User: The target is a DUF4468 domain-containing protein from Bacteroidota, possibly just one domain of it. Where does this 72-residue minibinder sit on it?

Target: MKTKFFLILFVFTIGILYGQKKEEYITPDLPIDETTKLVTYKDVVNEKGSPQELFDRAMEWVKTHYKNSAEIIVSADREKGVIELRPSVKIHNIMKDGTKVYKNVVYYNFKIECRQDRYRYTITNFNEKATAAAPIEIWFDKNHVRWQPHWYNYLNEIHENIQALIISLQDGMMPKPVVTDDW

Starting binder: SKVSDEEFEELIQELLRAKNPEEIIERARIIFRAAKNPEELSEALYELNLKLPYEAGDIIGEVILEEMKKSQ

Co-folded model of the target and the binder:
Amino acid sequence: MKTKFFLILFVFTIGILYGQKKEEYITPDLPIDETTKLVTYKDVVNEKGSPQELFDRAMEWVKTHYKNSAEIIVSADREKGVIELRPSVKIHNIMKDGTKVYKNVVYYNFKIECRQDRYRYTITNFNEKATAAAPIEIWFDKNHVRWQPHWYNYLNEIHENIQALIISLQDGMMPKPVVTDDW
Amino acid sequence: SKVSDEEFEELIQELLRAKNPEEIIERARIIFRAAKNPEELSEALYELNLKLPYEAGDIIGEVILEEMKKSQ
């Protein structure tokens, strides 16, 4: 290994530590499942419809919400009313003036389960795209030797995106008005 | 003020053809400095992240973060 490569990594680490003292970071408040210890967004939503009607609304929402829907659908079982997805969300590094520069994608599991007049979403198992397993839960751990306060920005960006995703899903699951020709 | 869109695309292609870490580091710096704005830079970084091995992506990410800190 060439000394120049090692020095670049070393300087990078030191620079991050010095910047930490001048910045204020919002403490992340993402939901954690007590059993799995994973970031988990899970809830049951009341919404009129048969399991198949709800499934069809969910599938249409998936196809319109995600540009690459065919690539992210892991399974879709209309008879059981279950859709399983593996989407991703982008995260950014934030400059002092607030501008964002792409950092990476974070993959997550997203399951939609439809029953009579209700559905459940489960969004969990967030992992940064990396050479090795990179669960986002490490970004909470201030005791990690390489922890930096800007890691909280990644968590907060994910939280904002998932909250918006859930709102979008709920809107997509609402029944559409039927246009009738009154005669 | 920086470079043309065609010149910028060629810089991306040169990084995709990098053969060793030293080339990755140098070419990532060039891309950072040549980008017109954060949006163009982000689009380039996303494409590189999709097309390069994870190890190259890690190197690029560290270089870009270092360059961002220098520009502040």
């Amino acid at each position: 290994m060439k000394t120049k490569f090692f020095l670049i990594l070393f300087v990078f680490t030191i620079g991050i530590l010095y910047g930490q003292k001048k910045e204020e970071y919002i403490t992340p408040d993402l939901p954690i499942d007590e059993t799995t210890k994973l970031v988990t967004y899970k809830d049951v939503v009341n919404e009129k419809g048969s399991p198949q009607e709800l499934f069809d609304r969910a599938m249409e929402w998936v196809k319109t919400h995600y540009k690459n829907s065919a690539e992210i659908i892991v399974s879709a079982d209309r008879e059981k009313g279950v859709i399983e997805l593996r989407p991703s969300v982008k995260i950014h590094n934030i400059m002092k003036d607030g501008t964002k520069v792409y950092k990476n994608v974070v993959y997550y599991n997203f399951k939609i389960e439809c029953r009579q007049d209700r559905y459940r979403y489960t969004i969990t198992n967030f992992n940064e795209k990396a050479t090795a397993a990179a669960p986002i839960e490490i970004w909470f751990d201030k005791n990690h030797v390489r922890w930096q306060p800007h890691w909280y920005n990644y968590l907060n960006e994910i939280h904002e995106n998932i909250q918006a995703l859930i709102i979008s899903l709920q809107d997509g699951m609402m029944p559409k008005p039927v246009v009738t020709d009154d005669w | 003020s920086k470079v043309s869109d065609e010149e910028f695309e060629e810089l991306i292609q040169e990084l995709l053809r990098a053969k060793n870490p030293e080339e990755i580091i140098e070419r990532a710096r060039i891309i950072f400095r040549a980008a017109k704005n954060p949006e163009e830079l982000s689009e380039a970084l996303y494409e590189l992240n999709l097309k390069l091995p994870y190890e190259a992506g890690d190197i690029i990410g560290e270089v870009i973060l270092e360059e961002m800190k220098k520009s502040q």

Model: It covers target strand residues K90, N93, M95, V101 and Y102, plus loop residues K96, K129, A130 and T131, mainly using its third and fourth helices. Every structure and binding verdict here is computed rather than measured.

User: The first candidate has the binder replacements N49->D and Y54->V. What happens?

Model: N49 hydrogen-bonds to target Y102 and, through its backbone, K129; Y54 lies against target K129, A130 and T131. The pair is predicted to improve binding and becomes the working design. Those contacts persist, D49 adds a salt bridge to K129, binder P38 meets target M95, and binder S42 bonds to the target's K100 backbone. Charge pairing plausibly helps, though neither replacement is tested alone.

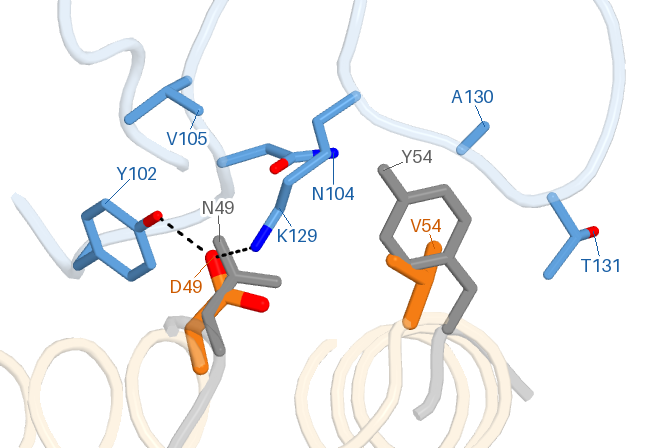
N49->D and Y54->V near target Y102 and K129, with old side chains gray, new ones orange and target residues blue. The close-ups each come from a single predicted structure, whose polar contacts are dashed; a bond that most other predictions lack is treated as absent in the text.

User: What about E55->L with D58->N?

Model: E55 rests on target T131, and D58 hydrogen-bonds to it. The calculation strongly disfavors this candidate. It has no reliable placement, perhaps because both contacts with T131 change.

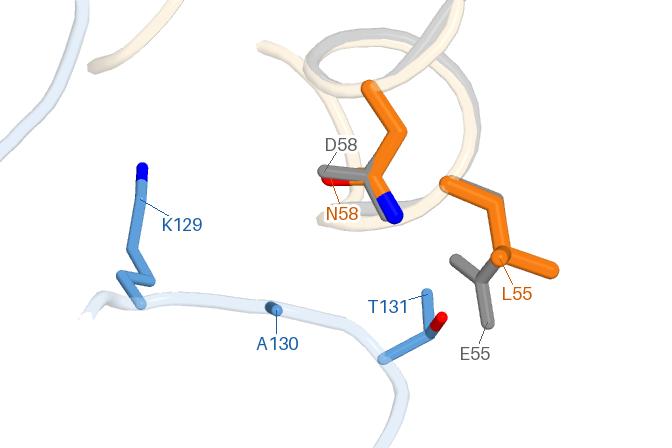
E55->L and D58->N overlaid on the earlier pose, near target K129, A130 and T131.

User: And L16->M with V54->D?

Model: L16 has no lasting target contact, while V54 lies on the target's K129 to T131 loop. Predicted binding is about unchanged, so the working design stays. M16 remains off the interface, but the binder docks differently, pairing D54 with target K96. This says little about aspartate in the original arrangement.

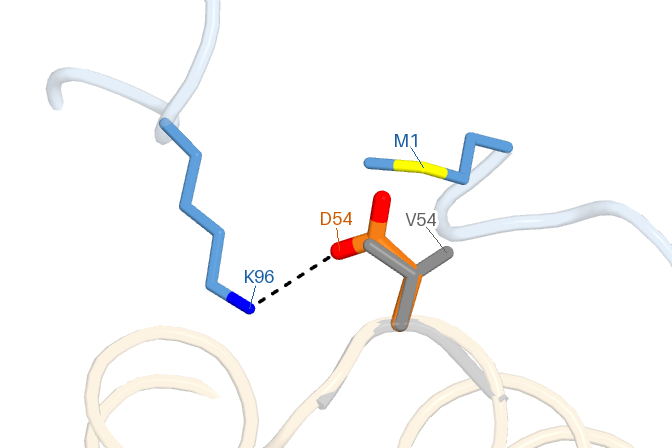
V54->D near target M1 and K96, with the old binder overlaid on the new pose.

User: How about P38->I and S42->L?

Model: P38 touches target M95 and T99; S42 hydrogen-bonds to the target backbone at K100 and Y102. By the model, this candidate is far less likely to bind. No dependable pose emerges. Leucine lacks serine's hydroxyl and may crowd the strand, though losing proline could also matter.

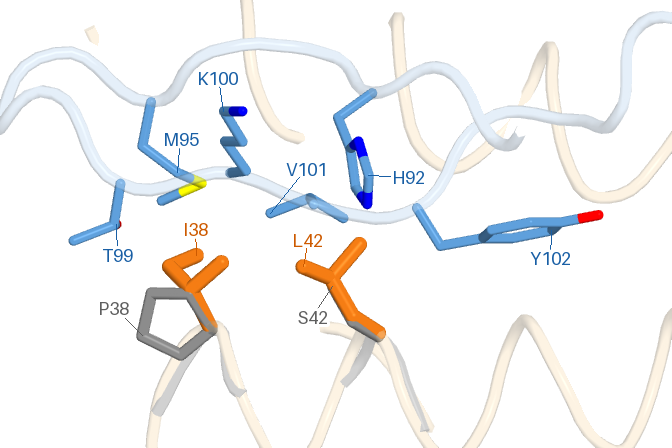
P38->I and S42->L overlaid on the earlier pose, near target M95, T99 and Y102.

User: What does D58->E do alone?

Model: D58 hydrogen-bonds to target T131. The replacement is predicted to stabilize the complex greatly and joins the working design. E58 keeps that bond, adds one to the T131 backbone, and nestles against A130 and T131. Its extra methylene probably gives the same charge better reach into the loop.

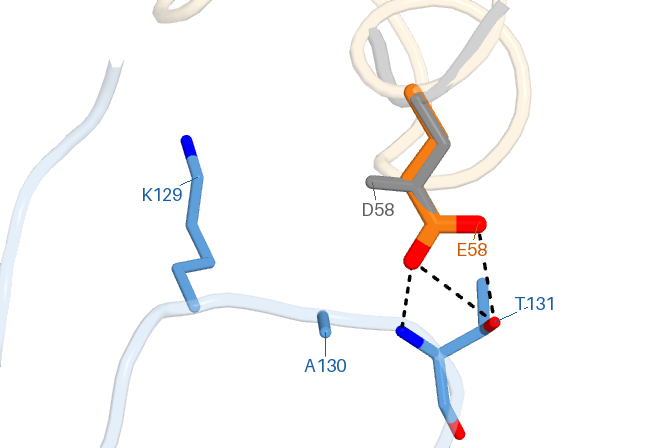
D58->E beside target K129, A130 and T131.

User: And R33->K?

Model: R33, in the second helix, has no persistent target partner. The calculation is essentially indifferent, and the working design keeps arginine. K33 has no partner either, which likely explains why this charge-preserving swap matters little.

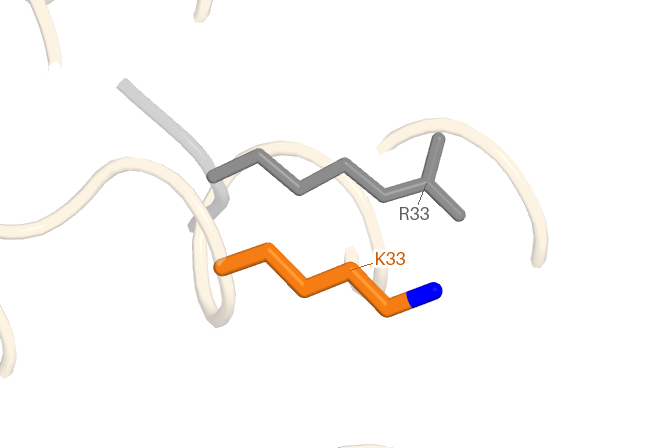
R33->K, with no target residue near enough to draw.

User: What about E55->L by itself?

Model: E55 leans on target T131. Leucine is predicted to impair binding severely. The model cannot place the binder confidently, so this replacement is harmful even without D58->N. A bulky hydrophobic group may suit this spot poorly.

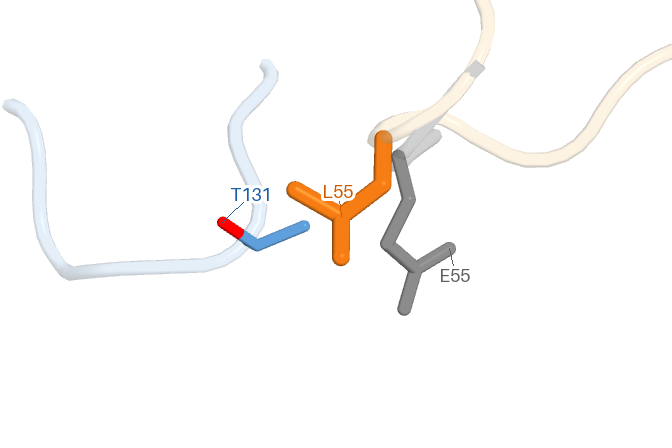
E55->L overlaid on the earlier pose, beside target T131.

User: How do Y46->F and I64->L fare?

Model: Y46 contacts target K90 and Y102, and I64 grazes target V101. Together they are predicted to destabilize the complex greatly. F46 keeps its partners and L64 brushes target N93 and Y102, but binder M68 loses target V101, and binder Q72 loses target M95 and its bond to the K96 backbone. The binder's C-terminal end may loosen, through either replacement.

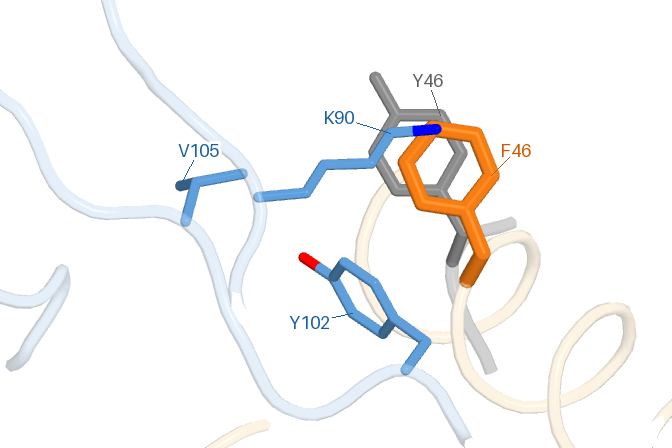
Y46->F beside target K90, Y102 and V105.

User: And D49->V with E55->V?

Model: D49 bonds to target Y102 and pairs with K129, while E55 touches target T131. This candidate is heavily disfavored by the calculation. No trustworthy pose results. Valine cannot supply D49's polar side-chain interactions, but position 55 may contribute too.

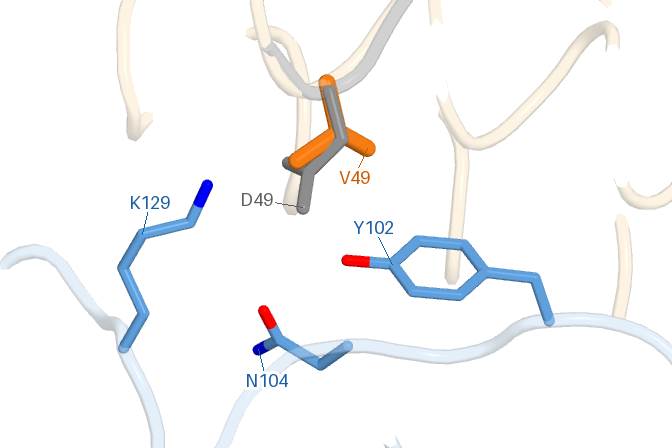
D49->V overlaid on the earlier pose, near target Y102, N104 and K129.

User: What of L45->M and V54->F?

Model: L45 sits against target Y102, and V54 against target K129, A130 and T131. The model makes binding much less likely. M45 adds target V101, but F54 misses K129, binder E55 leaves T131, and binder E58 loses A130 and its bond to the T131 backbone. The larger ring may push the helix off that loop, although methionine's share is unknown.

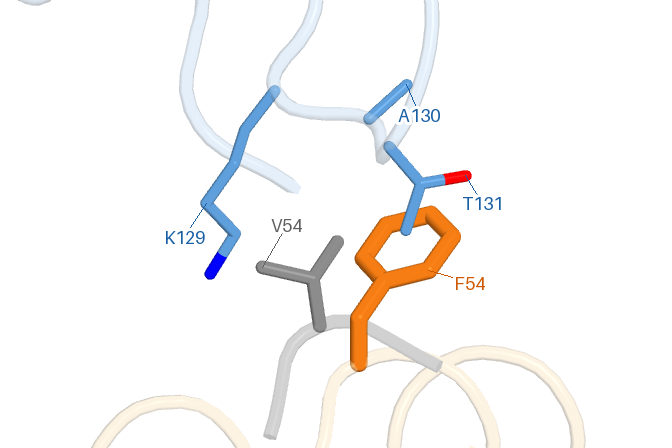
V54->F beside target K129, A130 and T131.

User: What happens with L45->V and L65->I?

Model: L45 contacts target Y102; L65 only skims target N93 and H150. The pair is predicted to impair binding sharply. The binder shifts, neither new residue holds a contact, and binder E58 and Q72 lose interactions. Both new side chains branch near the backbone and may lack the needed reach.

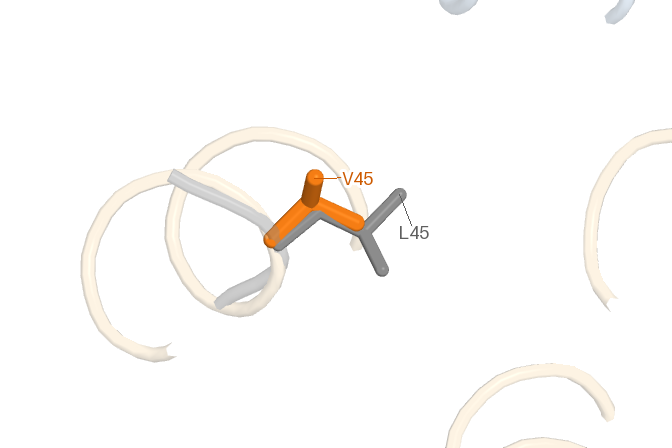
L45->V, with the old binder overlaid on the new pose and no target residue close enough to draw.

User: And P38->I with S42->W?

Model: P38 meets target M95 and T99, and S42 bonds to the target's K100 and Y102 backbone. The calculation strongly disfavors the combination. It finds no convincing pose, consistent with crowding at position 42, but P38->I accompanies both bulky replacements and could be responsible.

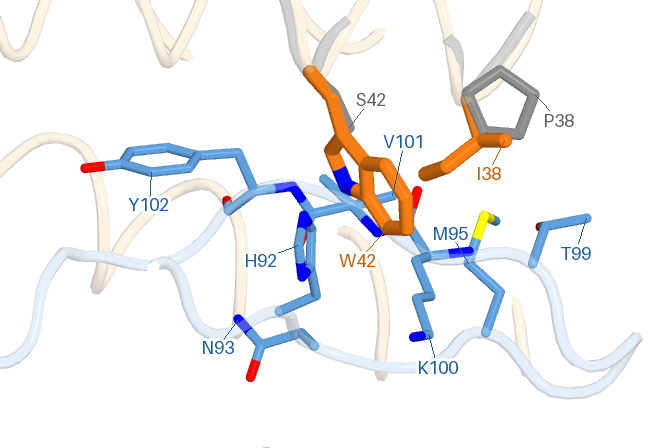
P38->I and S42->W overlaid on the earlier pose, near target M95, K100 and Y102.

User: Suppose L45->V comes with L65->F?

Model: Again, L45 rests on target Y102 and L65 grazes target N93 and H150. Predicted binding hardly changes, and the working design stands. V45 retains Y102, while F65 settles against N93 and H150. Valine is therefore tolerable here, possibly because the larger ring compensates.

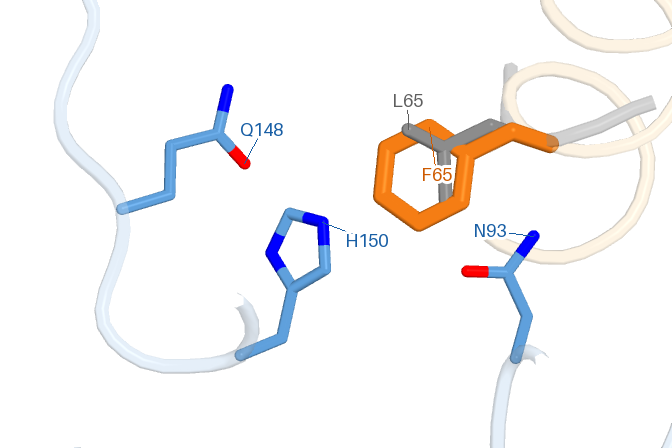
L65->F beside target N93, Q148 and H150.

User: How about L45->I and Q72->K?

Model: L45 touches target Y102; Q72 lies against target M95 and K96, bonding to the latter's backbone. This candidate is far less likely to bind, by the model. Its placement is uncertain. Lysine might repel K96, or isoleucine might fit poorly; the two effects cannot be separated.

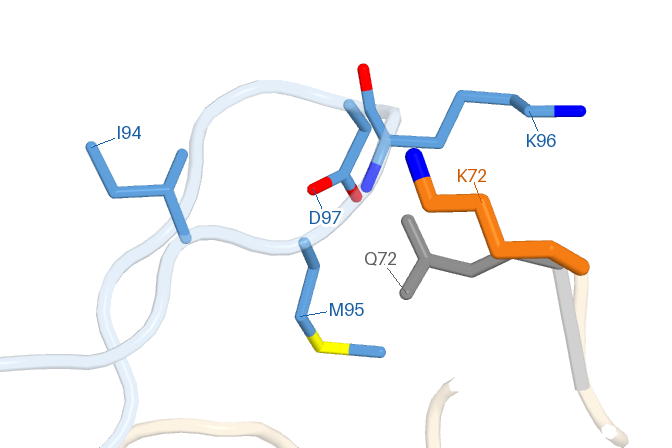
Q72->K overlaid on the earlier pose, near target M95, K96 and D97.

User: What about Y46->E with E55->A?

Model: Y46 lies against target K90 and Y102, and E55 against target T131. The pair is predicted to stabilize the complex and enters the working design. E46 keeps both contacts and adds a salt bridge to K90, a plausible but unisolated source of the gain. A55 scarcely reaches T131, so glutamate at 55 is dispensable in this setting.

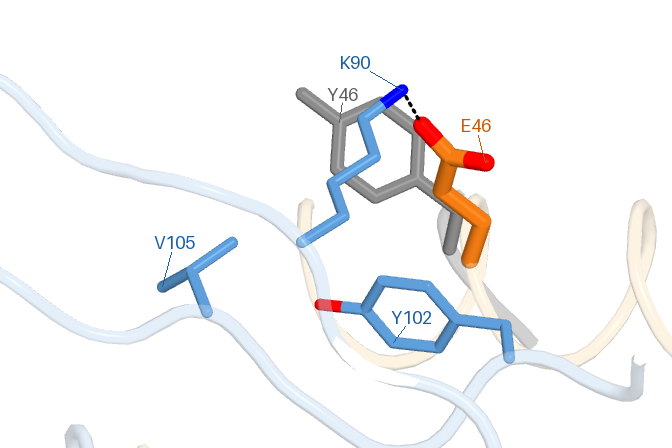
Y46->E beside target K90, Y102 and V105.

User: And D49->Y with E58->W?

Model: D49 engages target Y102 and K129; E58 touches target A130 and hydrogen-bonds to T131. These replacements are predicted to impair binding greatly. No reliable complex emerges, probably because large aromatics cannot reproduce the carboxylates' bonding.

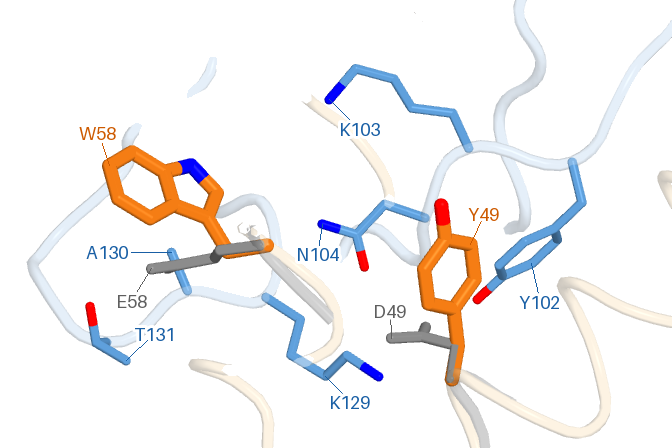
D49->Y and E58->W overlaid on the earlier pose, near target Y102, K129 and T131.

User: What do E46->D and A55->R do?

Model: E46 pairs with target K90 and touches Y102, while A55 brushes target T131. The calculation disfavors them by a wide margin. The pose is unresolved. Aspartate may fall short of K90, or arginine may be too bulky at 55.

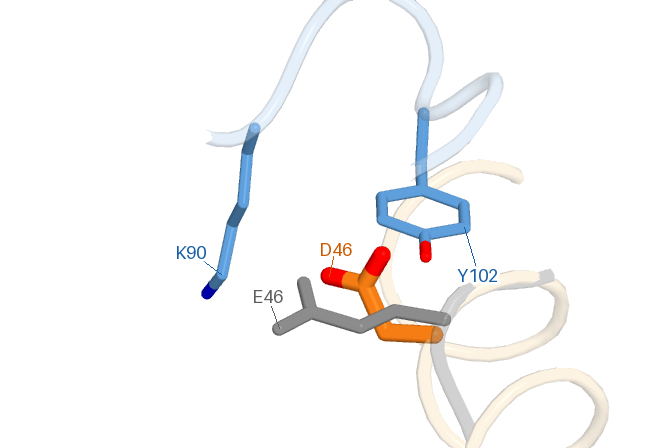
E46->D overlaid on the earlier pose, near target K90 and Y102.

User: And S42->T with L45->Q?

Model: S42 now touches target V101 and bonds to the Y102 backbone; L45 rests on target Y102. The pair is predicted to destabilize the complex severely. The binder docks differently, with neither new residue in steady contact. Added branching at 42 or polarity at 45 may spoil the fit against the strand.

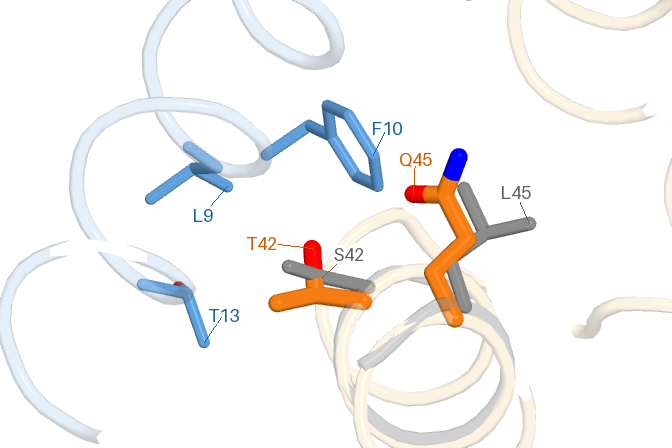
S42->T and L45->Q near target L9, F10 and T13, with the old binder overlaid on the new pose.

User: Which design comes out best overall?

Model: The one carrying Y46->E, N49->D, Y54->V, E55->A and D58->E. Its interface is confidently modelled, and it is predicted to bind far better than the start.

Final binder: SKVSDEEFEELIQELLRAKNPEEIIERARIIFRAAKNPEELSEALEELDLKLPVAAGEIIGEVILEEMKKSQ

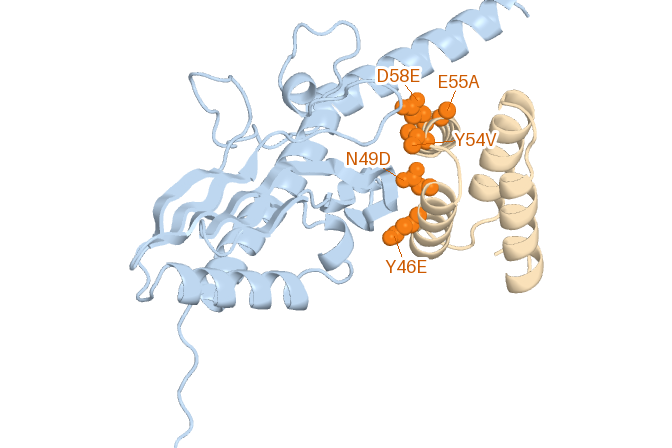
The final complex, with the target pale blue, the binder pale orange and side chains differing from the start as orange spheres.

User: What does this target want from a binder?

Model: The predictions favor well-placed acidic side chains around a closely fitted strand. Binder E58, reaching target T131, has the clearest support. Binder D49 and E46 pair with target K129 and K90, though each arrives alongside another replacement.

Along the strand, they favor keeping small, polar binder S42 at the target's Y102 backbone, with nonpolar binder P38, L41, L45 and M68 covering target M95, V101 and Y102. Compact binder V54 fits the K129 loop, while binder K69 and Q72 reach target Q148 and K96.

They argue against leucine at binder position 55, where alanine is accepted. On evidence from paired replacements only, they also discourage bulk at 42 or 54, hydrophobic substitutes for the acids at 49 and 58, a shorter acid at 46, and positive charge at 72.